Target, P53 and DNA damage-regulated protein 1 from Apocrita (possibly a single domain): MTTMDEHKEMLNYLSKIEEKGVEILTDRQEVVALDKRRNDDRVGMRALQKQKGDKTWITVGPLLLKMNSKAAEDLLKEDQKQCDIEINKIRSDLKVKVNELRDMEHNPPVPGLMLKPMSQQEMAAMNQVLGKSL

Starting design, an 81-residue minibinder: SDLDEDFDYIEDLESLPVLPISEVEEIVRELQEGADAVVIPGLLEDGKLYLNIIRIKDGEEEHVPVRLKRIPPPRVVHVNQ

Here is the predicted structure of the unmutated complex.
């Protein structure tokens, strides 16, 4: 293997490290968004429980729909449930991705050039801020 | 009430097309421009949203029933929010 080939191999490795890191960060941002959506669903359900009348208006993206209040509540409840499922799936996948990143950081293609891996405490602290606060 | 009669197609719901919200948005935009359309929403027992889109085209009533799988965030419209 020539010195040029070692340089290209290291650049490819660093690119893959960066890609994995972006993927992890994006997934964490998705969990934050889903948690907010889940909370908004609960707020909407409480509003429907306080509302008098059989009908209500719901927006679904660009659509403005008139629905029975009971149906609207069930729609929000199911959306909340789906958010829970998605959050759990992403968090489970994140554990795998974080371990994969750690493994990649410990196996550079050129000995003597090692990235400093994130410690277990650093990962746990980040996950608590992002994963539980959601 | 009006949900039951307007969703006579419920028994074949798994055969309905599932559209992304962007295509539903385009259909609704065309309906609003045409002024001869009604969108009647409903839910299955699993909470998934169904739309029966009824429009008048060339003097004839056309029904376009569709399913929505993963919707954008649903939001209750509050008069004061």
């Amino acid at each position: 293997m020539t010195t040029m080939d070692e340089h290209k191999e290291m650049l490819n490795y660093l690119s893959k490290i960066e890609e994995k890191g972006v993927e992890i960060l994006t997934d964490r941002q998705e969990v934050v968004a889903l948690d907010k959506r889940r909370n908004d669903d609960r707020v909407g359900m409480r509003a429907l429980q306080k509302q008098k009348g059989d009908k209500t208006w719901i927006t679904v993206g660009p659509l403005l729909l008139k629905m029975n209040s009971k149906a609207a509540e069930d729609l929000l409840k199911e959306d909340q449930k789906q958010c829970d499922i998605e959050i759990n799936k992403i968090r489970s996948d994140l554990k795998v991705k974080v371990n994969e990143l750690r493994d990649m950081e410990h196996n550079p293609p050129v000995p003597g050039l090692m990235l400093k891996p994130m410690s277990q405490q650093e990962m746990a602290a980040m996950n608590q801020v992002l994963g539980k606060s959601l | 009430s009006d949900l039951d009669e307007d969703f006579d197609y419920i028994e074949d719901l798994e055969s309905l097309p599932v559209l992304p919200i962007s295509e539903v948005e385009e259909i609704v935009r065309e309906l609003q421009e045409g002024a001869d359309a009604v969108v009647i929403p409903g839910l299955l027992e699993d909470g998934k949203l169904y739309l029966n889109i009824i429009r008048i085209k060339d003097g004839e009533e056309e029904h376009v029933p569709v399913r929505l799988k993963r919707i954008p965030p649903p939001r209750v419209v509050h008069v004061n929010q």

The site combined a target hairpin, two strands turning at Gly61 and Pro62, with neighboring helices. Target Val60, Leu63, Leu65, Met67 and Leu75 offered a hydrophobic surface to the binder. The binder's proline-rich tail ran past target Arg37, Asp40 and Asp41 and paired its backbone with target Trp57 and Thr59.

Nothing here was measured; all structures and binding outcomes were computational predictions.

## Candidate 1: Gly42

The call for mutating binder glycine 42 to alanine was that predicted binding went up. Glycine had made no steady target contact. Alanine rested against target Leu65 and Met67 and formed a backbone hydrogen bond with target Lys66, as binder Ile40 now did too, although binder Pro41 and Leu43 lost contacts. The methyl group probably filled a small hydrophobic space while steadying the strand for pairing. This became the current lead.

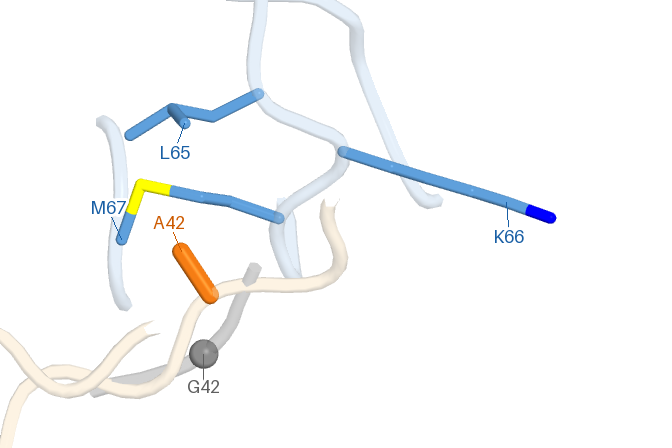
Glycine 42 to alanine by target Leu65, Lys66 and Met67, with the old binder overlaid on the new pose (old residue gray, new orange, target blue). In every panel, a dashed line is a polar contact in that particular model; the discussion ignores those that don't recur across predictions.

## Candidate 2: Leu51

With binder leucine 51 changed to glutamine, the design was predicted to bind far worse than the current lead. Leucine had leaned on target Leu65 from a binder strand, whereas glutamine found no steady partner. Binder Ile40 and Ala42 also lost their backbone bonds to target Lys66, suggesting that a polar amide in this hydrophobic patch unsettled the adjacent strand pairing. Leu51 stayed.

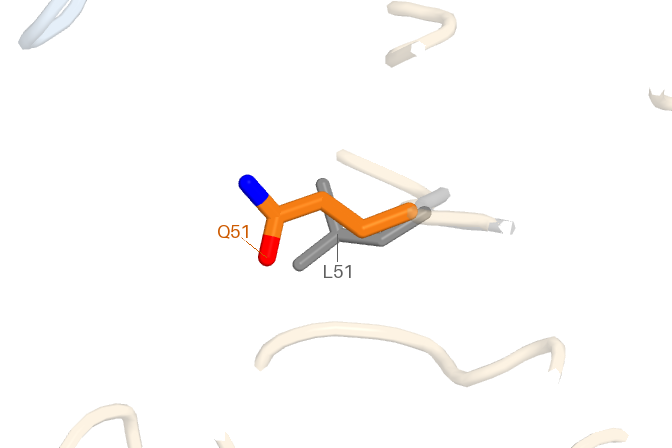
Leucine 51 to glutamine, with the old binder overlaid on the new pose and no target residue near enough to draw.

## Candidate 3: Leu44

All told, the binder's leucine 44 to phenylalanine variant was modelled to bind more strongly than the current lead. Leucine had reached from its strand to Asp74 and Leu75 on a target helix. Phenylalanine kept both and extended to target Glu78, while binder Leu3 gained contact with target Lys66 and Met67. The broad ring likely covered more of the helix, including the carbon stems of its acidic residues. The current lead now carried Ala42 and Phe44.

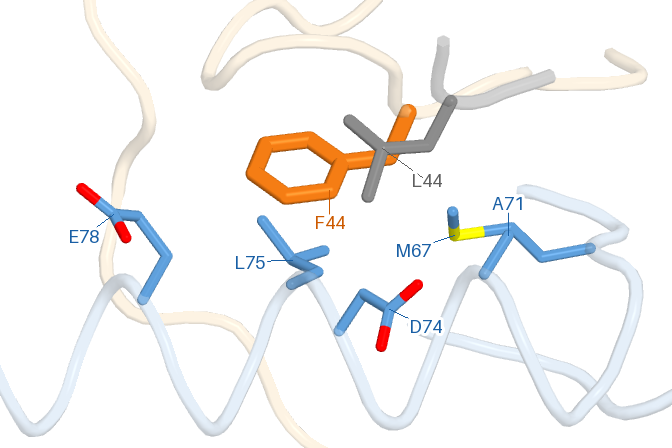
Leucine 44 to phenylalanine among target Met67, Ala71, Asp74, Leu75 and Glu78.

## Candidate 4: Pro74

The annotation for binder proline 74 to arginine read: predicted to be a far worse binder. This tail proline had nestled against target Leu75, Leu76 and Asp79. Arginine made salt bridges with target Asp41 and Asp79 and touched target Ile58 and Val60, but it left Leu75 and approached the positive target Arg37. Repulsion and the loss of proline's rigidity may have outweighed the new contacts. The mutation was dropped.

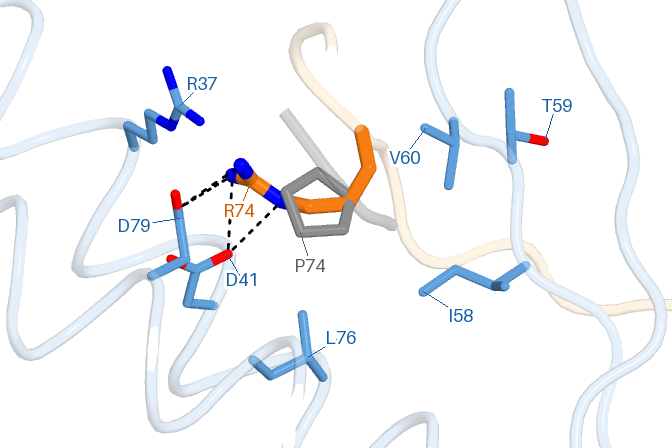
Proline 74 to arginine with target Arg37, Asp41, Ile58, Val60, Leu76 and Asp79.

## Candidate 5: Ile40

The isoleucine 40 to leucine variant of the binder was about level with the current lead in computed binding. Both loop residues lay against target Leu65 and kept the backbone bond to target Lys66, so either hydrophobic shape seemed adequate. Ile40 was retained.

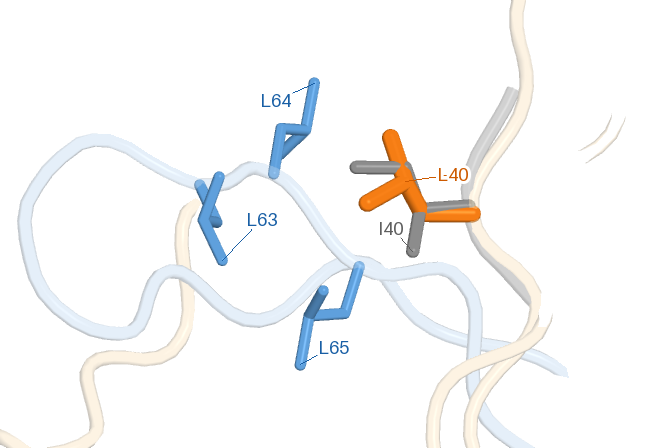
Isoleucine 40 to leucine beside target Leu63, Leu64 and Leu65.

## Candidate 6: Leu3

The binder was changed by mutating leucine 3 to phenylalanine, with no net effect on predicted binding. From the binder's first helix, either side chain met target Lys55, Lys66, Met67 and Asn68. The larger ring reached no new partner, and the current lead stood.

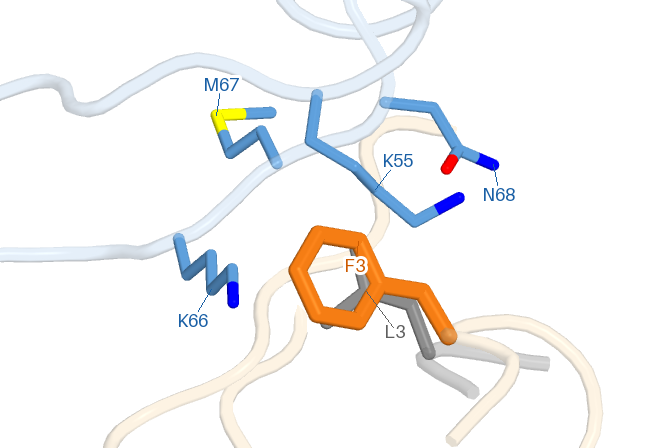
Leucine 3 to phenylalanine with target Lys55, Lys66, Met67 and Asn68.

## Candidate 7: Val28

For binder valine 28 to glutamine, the call was that predicted binding stayed flat. Both residues only grazed target Leu63 from the binder's second helix, which may explain why a polar group was tolerated. New contacts elsewhere, including a backbone bond from binder Ile40 to target Leu64, brought no evident benefit. Val28 stayed.

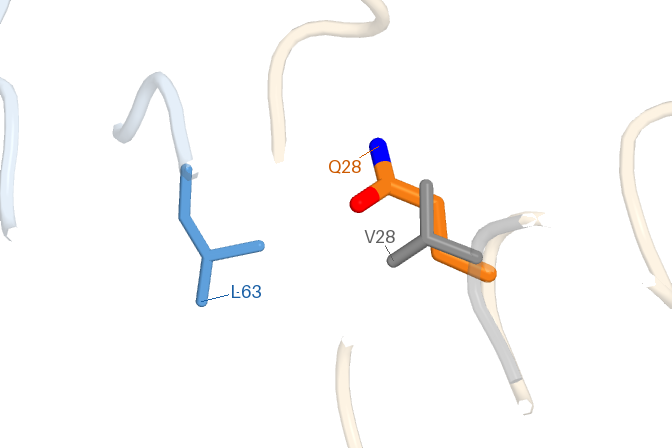
Valine 28 to glutamine near target Leu63.

## Candidate 8: Phe44

With binder phenylalanine 44 changed to valine, the design was expected to bind worse than the current lead. Valine still touched target Leu75 but fell short of target Asp74 and Glu78. Together with the leucine result, this suggested that reach across the helix mattered more than hydrophobicity alone. Phe44 was kept.

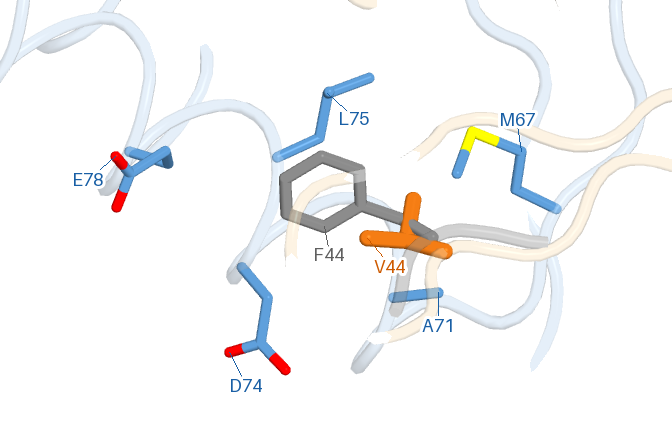
Phenylalanine 44 to valine among target Met67, Ala71, Asp74, Leu75 and Glu78.

## Candidate 9: Asp4

All told, the binder's aspartate 4 to glutamate variant bound about the same in the predictions. Each acid merely brushed target Asn68, so lengthening the side chain at the same charge added no steady interaction. The mutation was not carried forward.

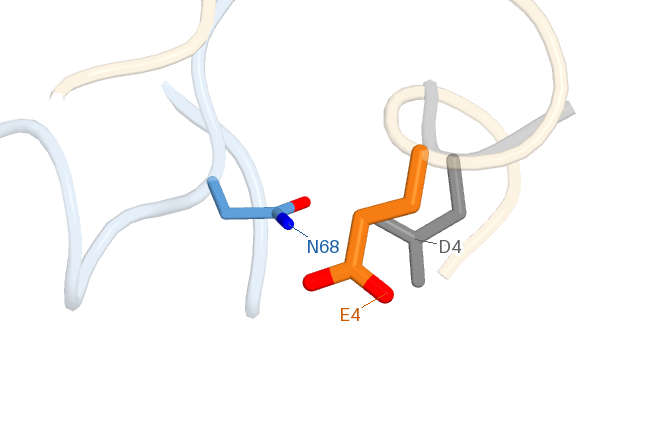
Aspartate 4 to glutamate near target Asn68.

## Candidate 10: Arg75

Binder arginine 75 to glutamine was annotated as probably neutral for predicted binding. A salt bridge to target Asp40 became a hydrogen bond, and the backbone bond to target Thr59 survived. Nearby, binder Pro73 gained a backbone bond to target Gly61, while binder Pro74 and Val76 lost some hydrophobic contact. The charge appeared dispensable when a polar replacement could still engage Asp40. The current lead kept Arg75.

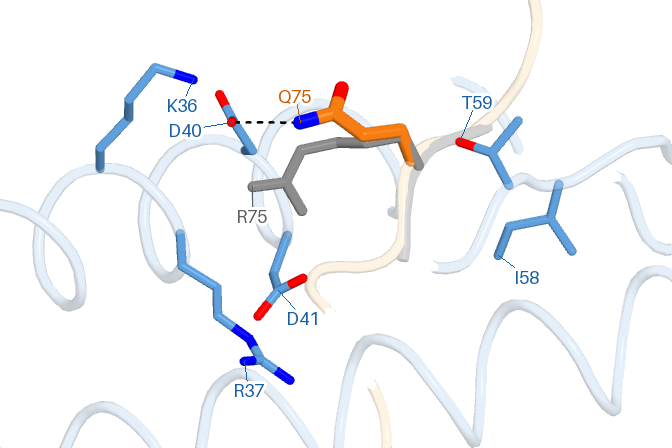
Arginine 75 to glutamine with target Arg37, Asp40, Asp41 and Thr59.

## Candidate 11: Ala42

The binder's alanine 42 to threonine variant was predicted to be weaker than the current lead. Threonine held on to target Met67 but lost target Leu65, and neither it nor binder Ile40 kept a backbone bond to target Lys66. Threonine usually suits strands, but its branched, partly polar side chain was probably a poor fit for a space that took a methyl group. Ala42 stayed.

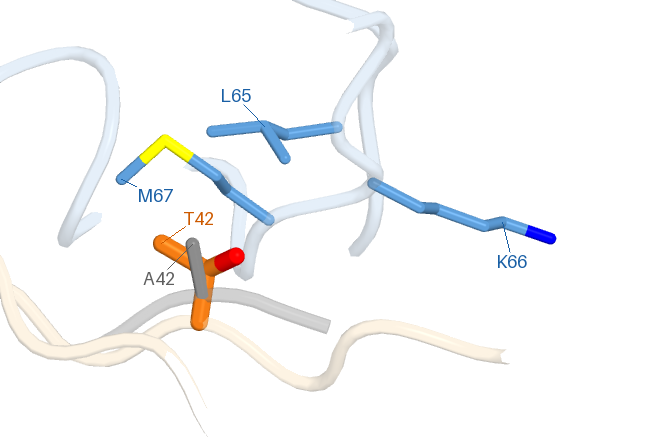
Alanine 42 to threonine beside target Leu65, Lys66 and Met67.

## Candidate 12: Leu51

Changing binder leucine 51 to methionine had no net effect on modelled binding. Methionine preserved the contact with target Leu65 and also reached target Leu63. Set against the glutamine result, this implied that the position needed nonpolar character more than one exact shape. Leu51 was retained.

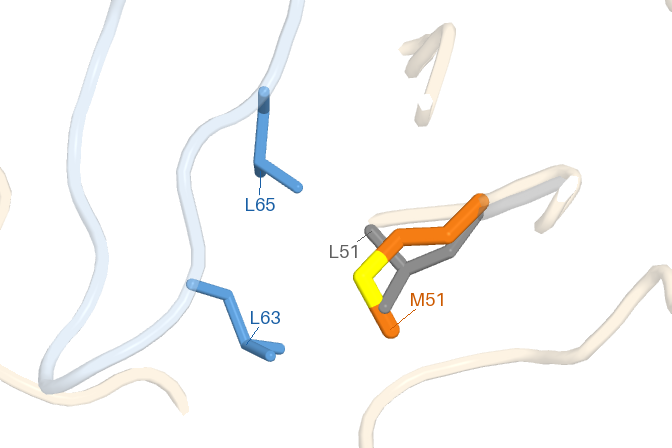
Leucine 51 to methionine beside target Leu63 and Leu65.

## Candidate 13: Pro41

The call for binder proline 41 to asparagine was that computed binding held level. Both loop residues made only glancing contact with target Lys66. Although its neighbors bonded to the target strand, this side chain seemed to contribute little. The current lead was unchanged.

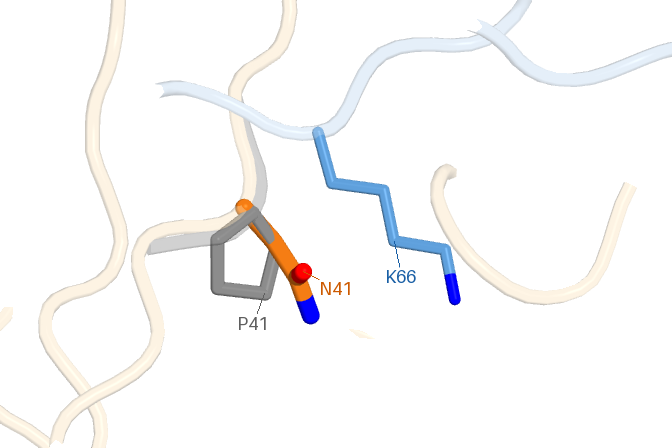
Proline 41 to asparagine near target Lys66.

## Candidate 14: Leu3

With binder leucine 3 changed to threonine, the design was predicted to bind about as well as the current lead. Leucine's contacts with target Lys55, Lys66, Met67 and Asn68 faded to light touches. Since neither enlarging nor shrinking the residue mattered, those contacts probably added little. Leu3 stayed.

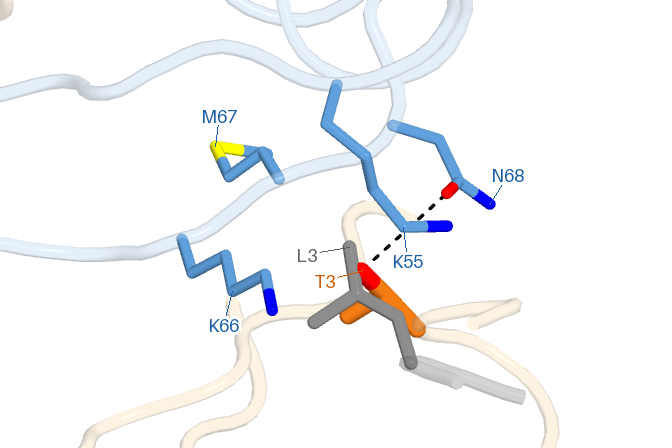
Leucine 3 to threonine with target Lys55, Lys66, Met67 and Asn68.

## Candidate 15: Leu49

All told, the binder's leucine 49 to serine variant was computed to bind far more weakly. Leucine had only skimmed target Val60, Leu65 and Met67, and serine made no steady contact, so direct contacts did not explain the size of the drop. This strand leucine may have supported the binder's own core or shielded the hydrophobic interface from water. The mutation was dropped.

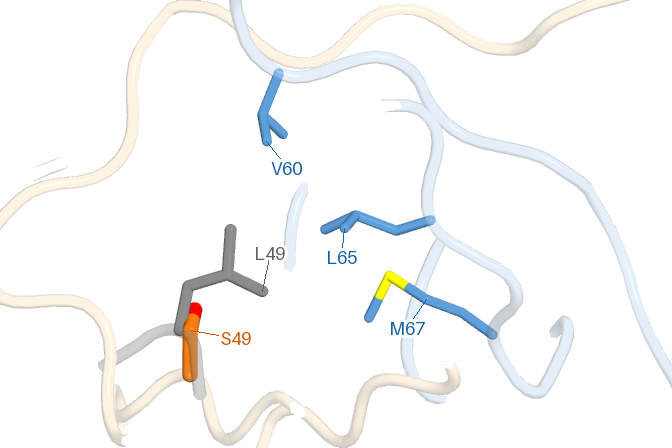
Leucine 49 to serine near target Val60, Leu65 and Met67.

## Candidate 16: Pro72

The annotation for binder proline 72 to leucine read: predicted to be roughly neutral. Like proline, leucine sat against target Val60 and Gly61 at the hairpin turn, so the ring itself seemed unnecessary at this tail position. The current lead kept Pro72.

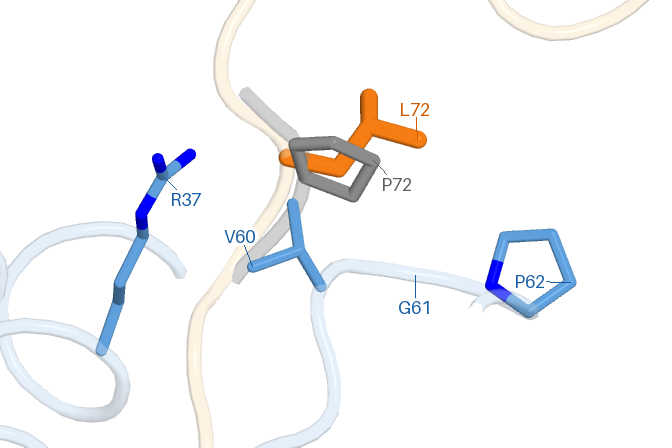
Proline 72 to leucine with target Arg37, Val60, Gly61 and Pro62.

## Candidate 17: Pro72

The binder's proline 72 to isoleucine variant was modelled as weaker than the current lead. Isoleucine kept target Val60 but lost target Gly61. Unlike leucine, it branches right beside the backbone, which may have prevented a close fit to the turn. It was not adopted.

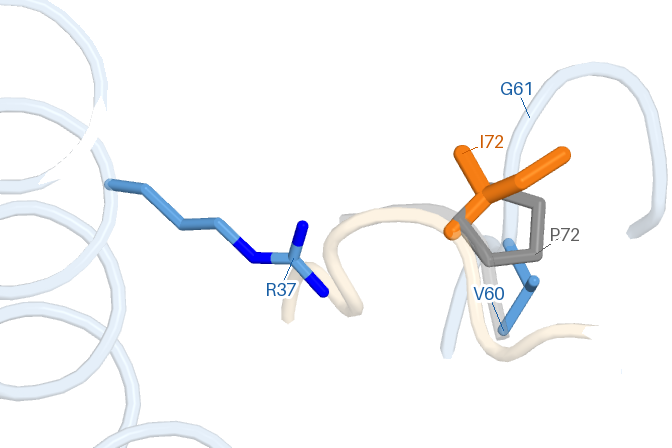
Proline 72 to isoleucine with target Arg37, Val60 and Gly61.

## Candidate 18: Pro72

The binder was changed by mutating proline 72 to valine, and predicted binding was impaired. Again the contact with target Val60 remained while that with target Gly61 disappeared. Valine is smaller than isoleucine but branches at the same carbon, pointing to shape as the likely cause. Pro72 stayed.

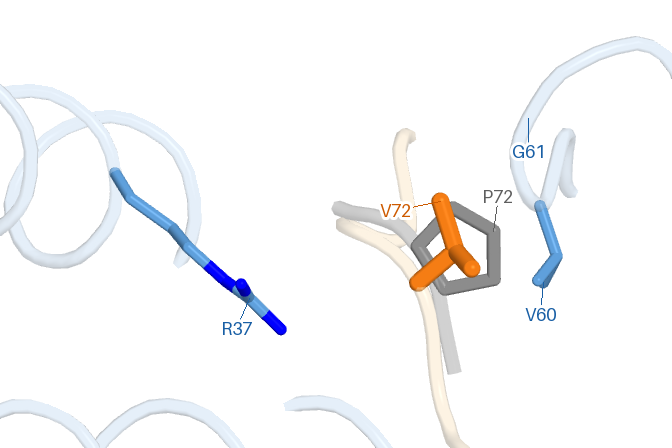
Proline 72 to valine with target Arg37, Val60 and Gly61.

## Overall best design

The best design was candidate 3, carrying glycine 42 to alanine and leucine 44 to phenylalanine. It was predicted to bind far better than the start, and its interface was modelled with confidence.

Final sequence: SDLDEDFDYIEDLESLPVLPISEVEEIVRELQEGADAVVIPALFEDGKLYLNIIRIKDGEEEHVPVRLKRIPPPRVVHVNQ

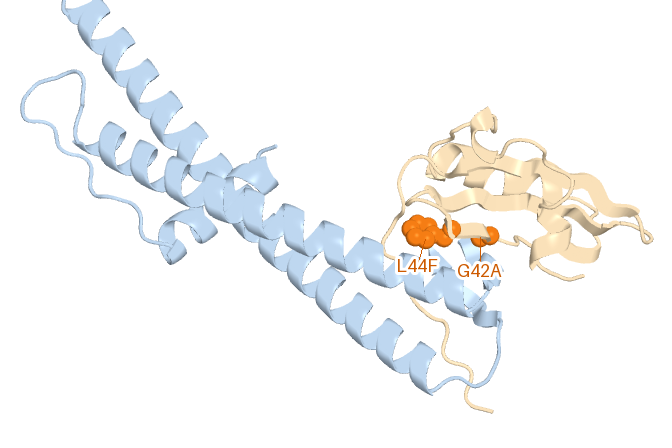
The whole final complex, target pale blue and binder pale orange, with the mutated binder side chains Ala42 and Phe44 as orange spheres.

## What the predictions favored

The predictions favored a binder that paired its backbone with target Lys66 through positions 40 and 42 and covered the surrounding hydrophobic surface. Binder position 42 did best with a small nonpolar side chain, alanine over glycine or threonine. Position 44 did best with an aromatic ring spanning target Asp74, Leu75 and Glu78. Leucine or methionine suited binder position 51, against target Leu65, and leucine mattered at position 49 despite its faint contacts.

In the binder's tail, the predictions favored proline or leucine at 72, against the target's hairpin turn, and proline at 74. Either arginine or glutamine at 75 engaged target Asp40. Binder positions 3, 4, 28 and 41 tolerated the mutations tried, as did 40 with a similar hydrophobic residue.

The binder changes most to avoid were polar residues at 49 or 51 and arginine at 74, near target Arg37, all of which brought large predicted losses. Side chains branching next to the backbone at 42, 44 or 72 also lowered predicted binding.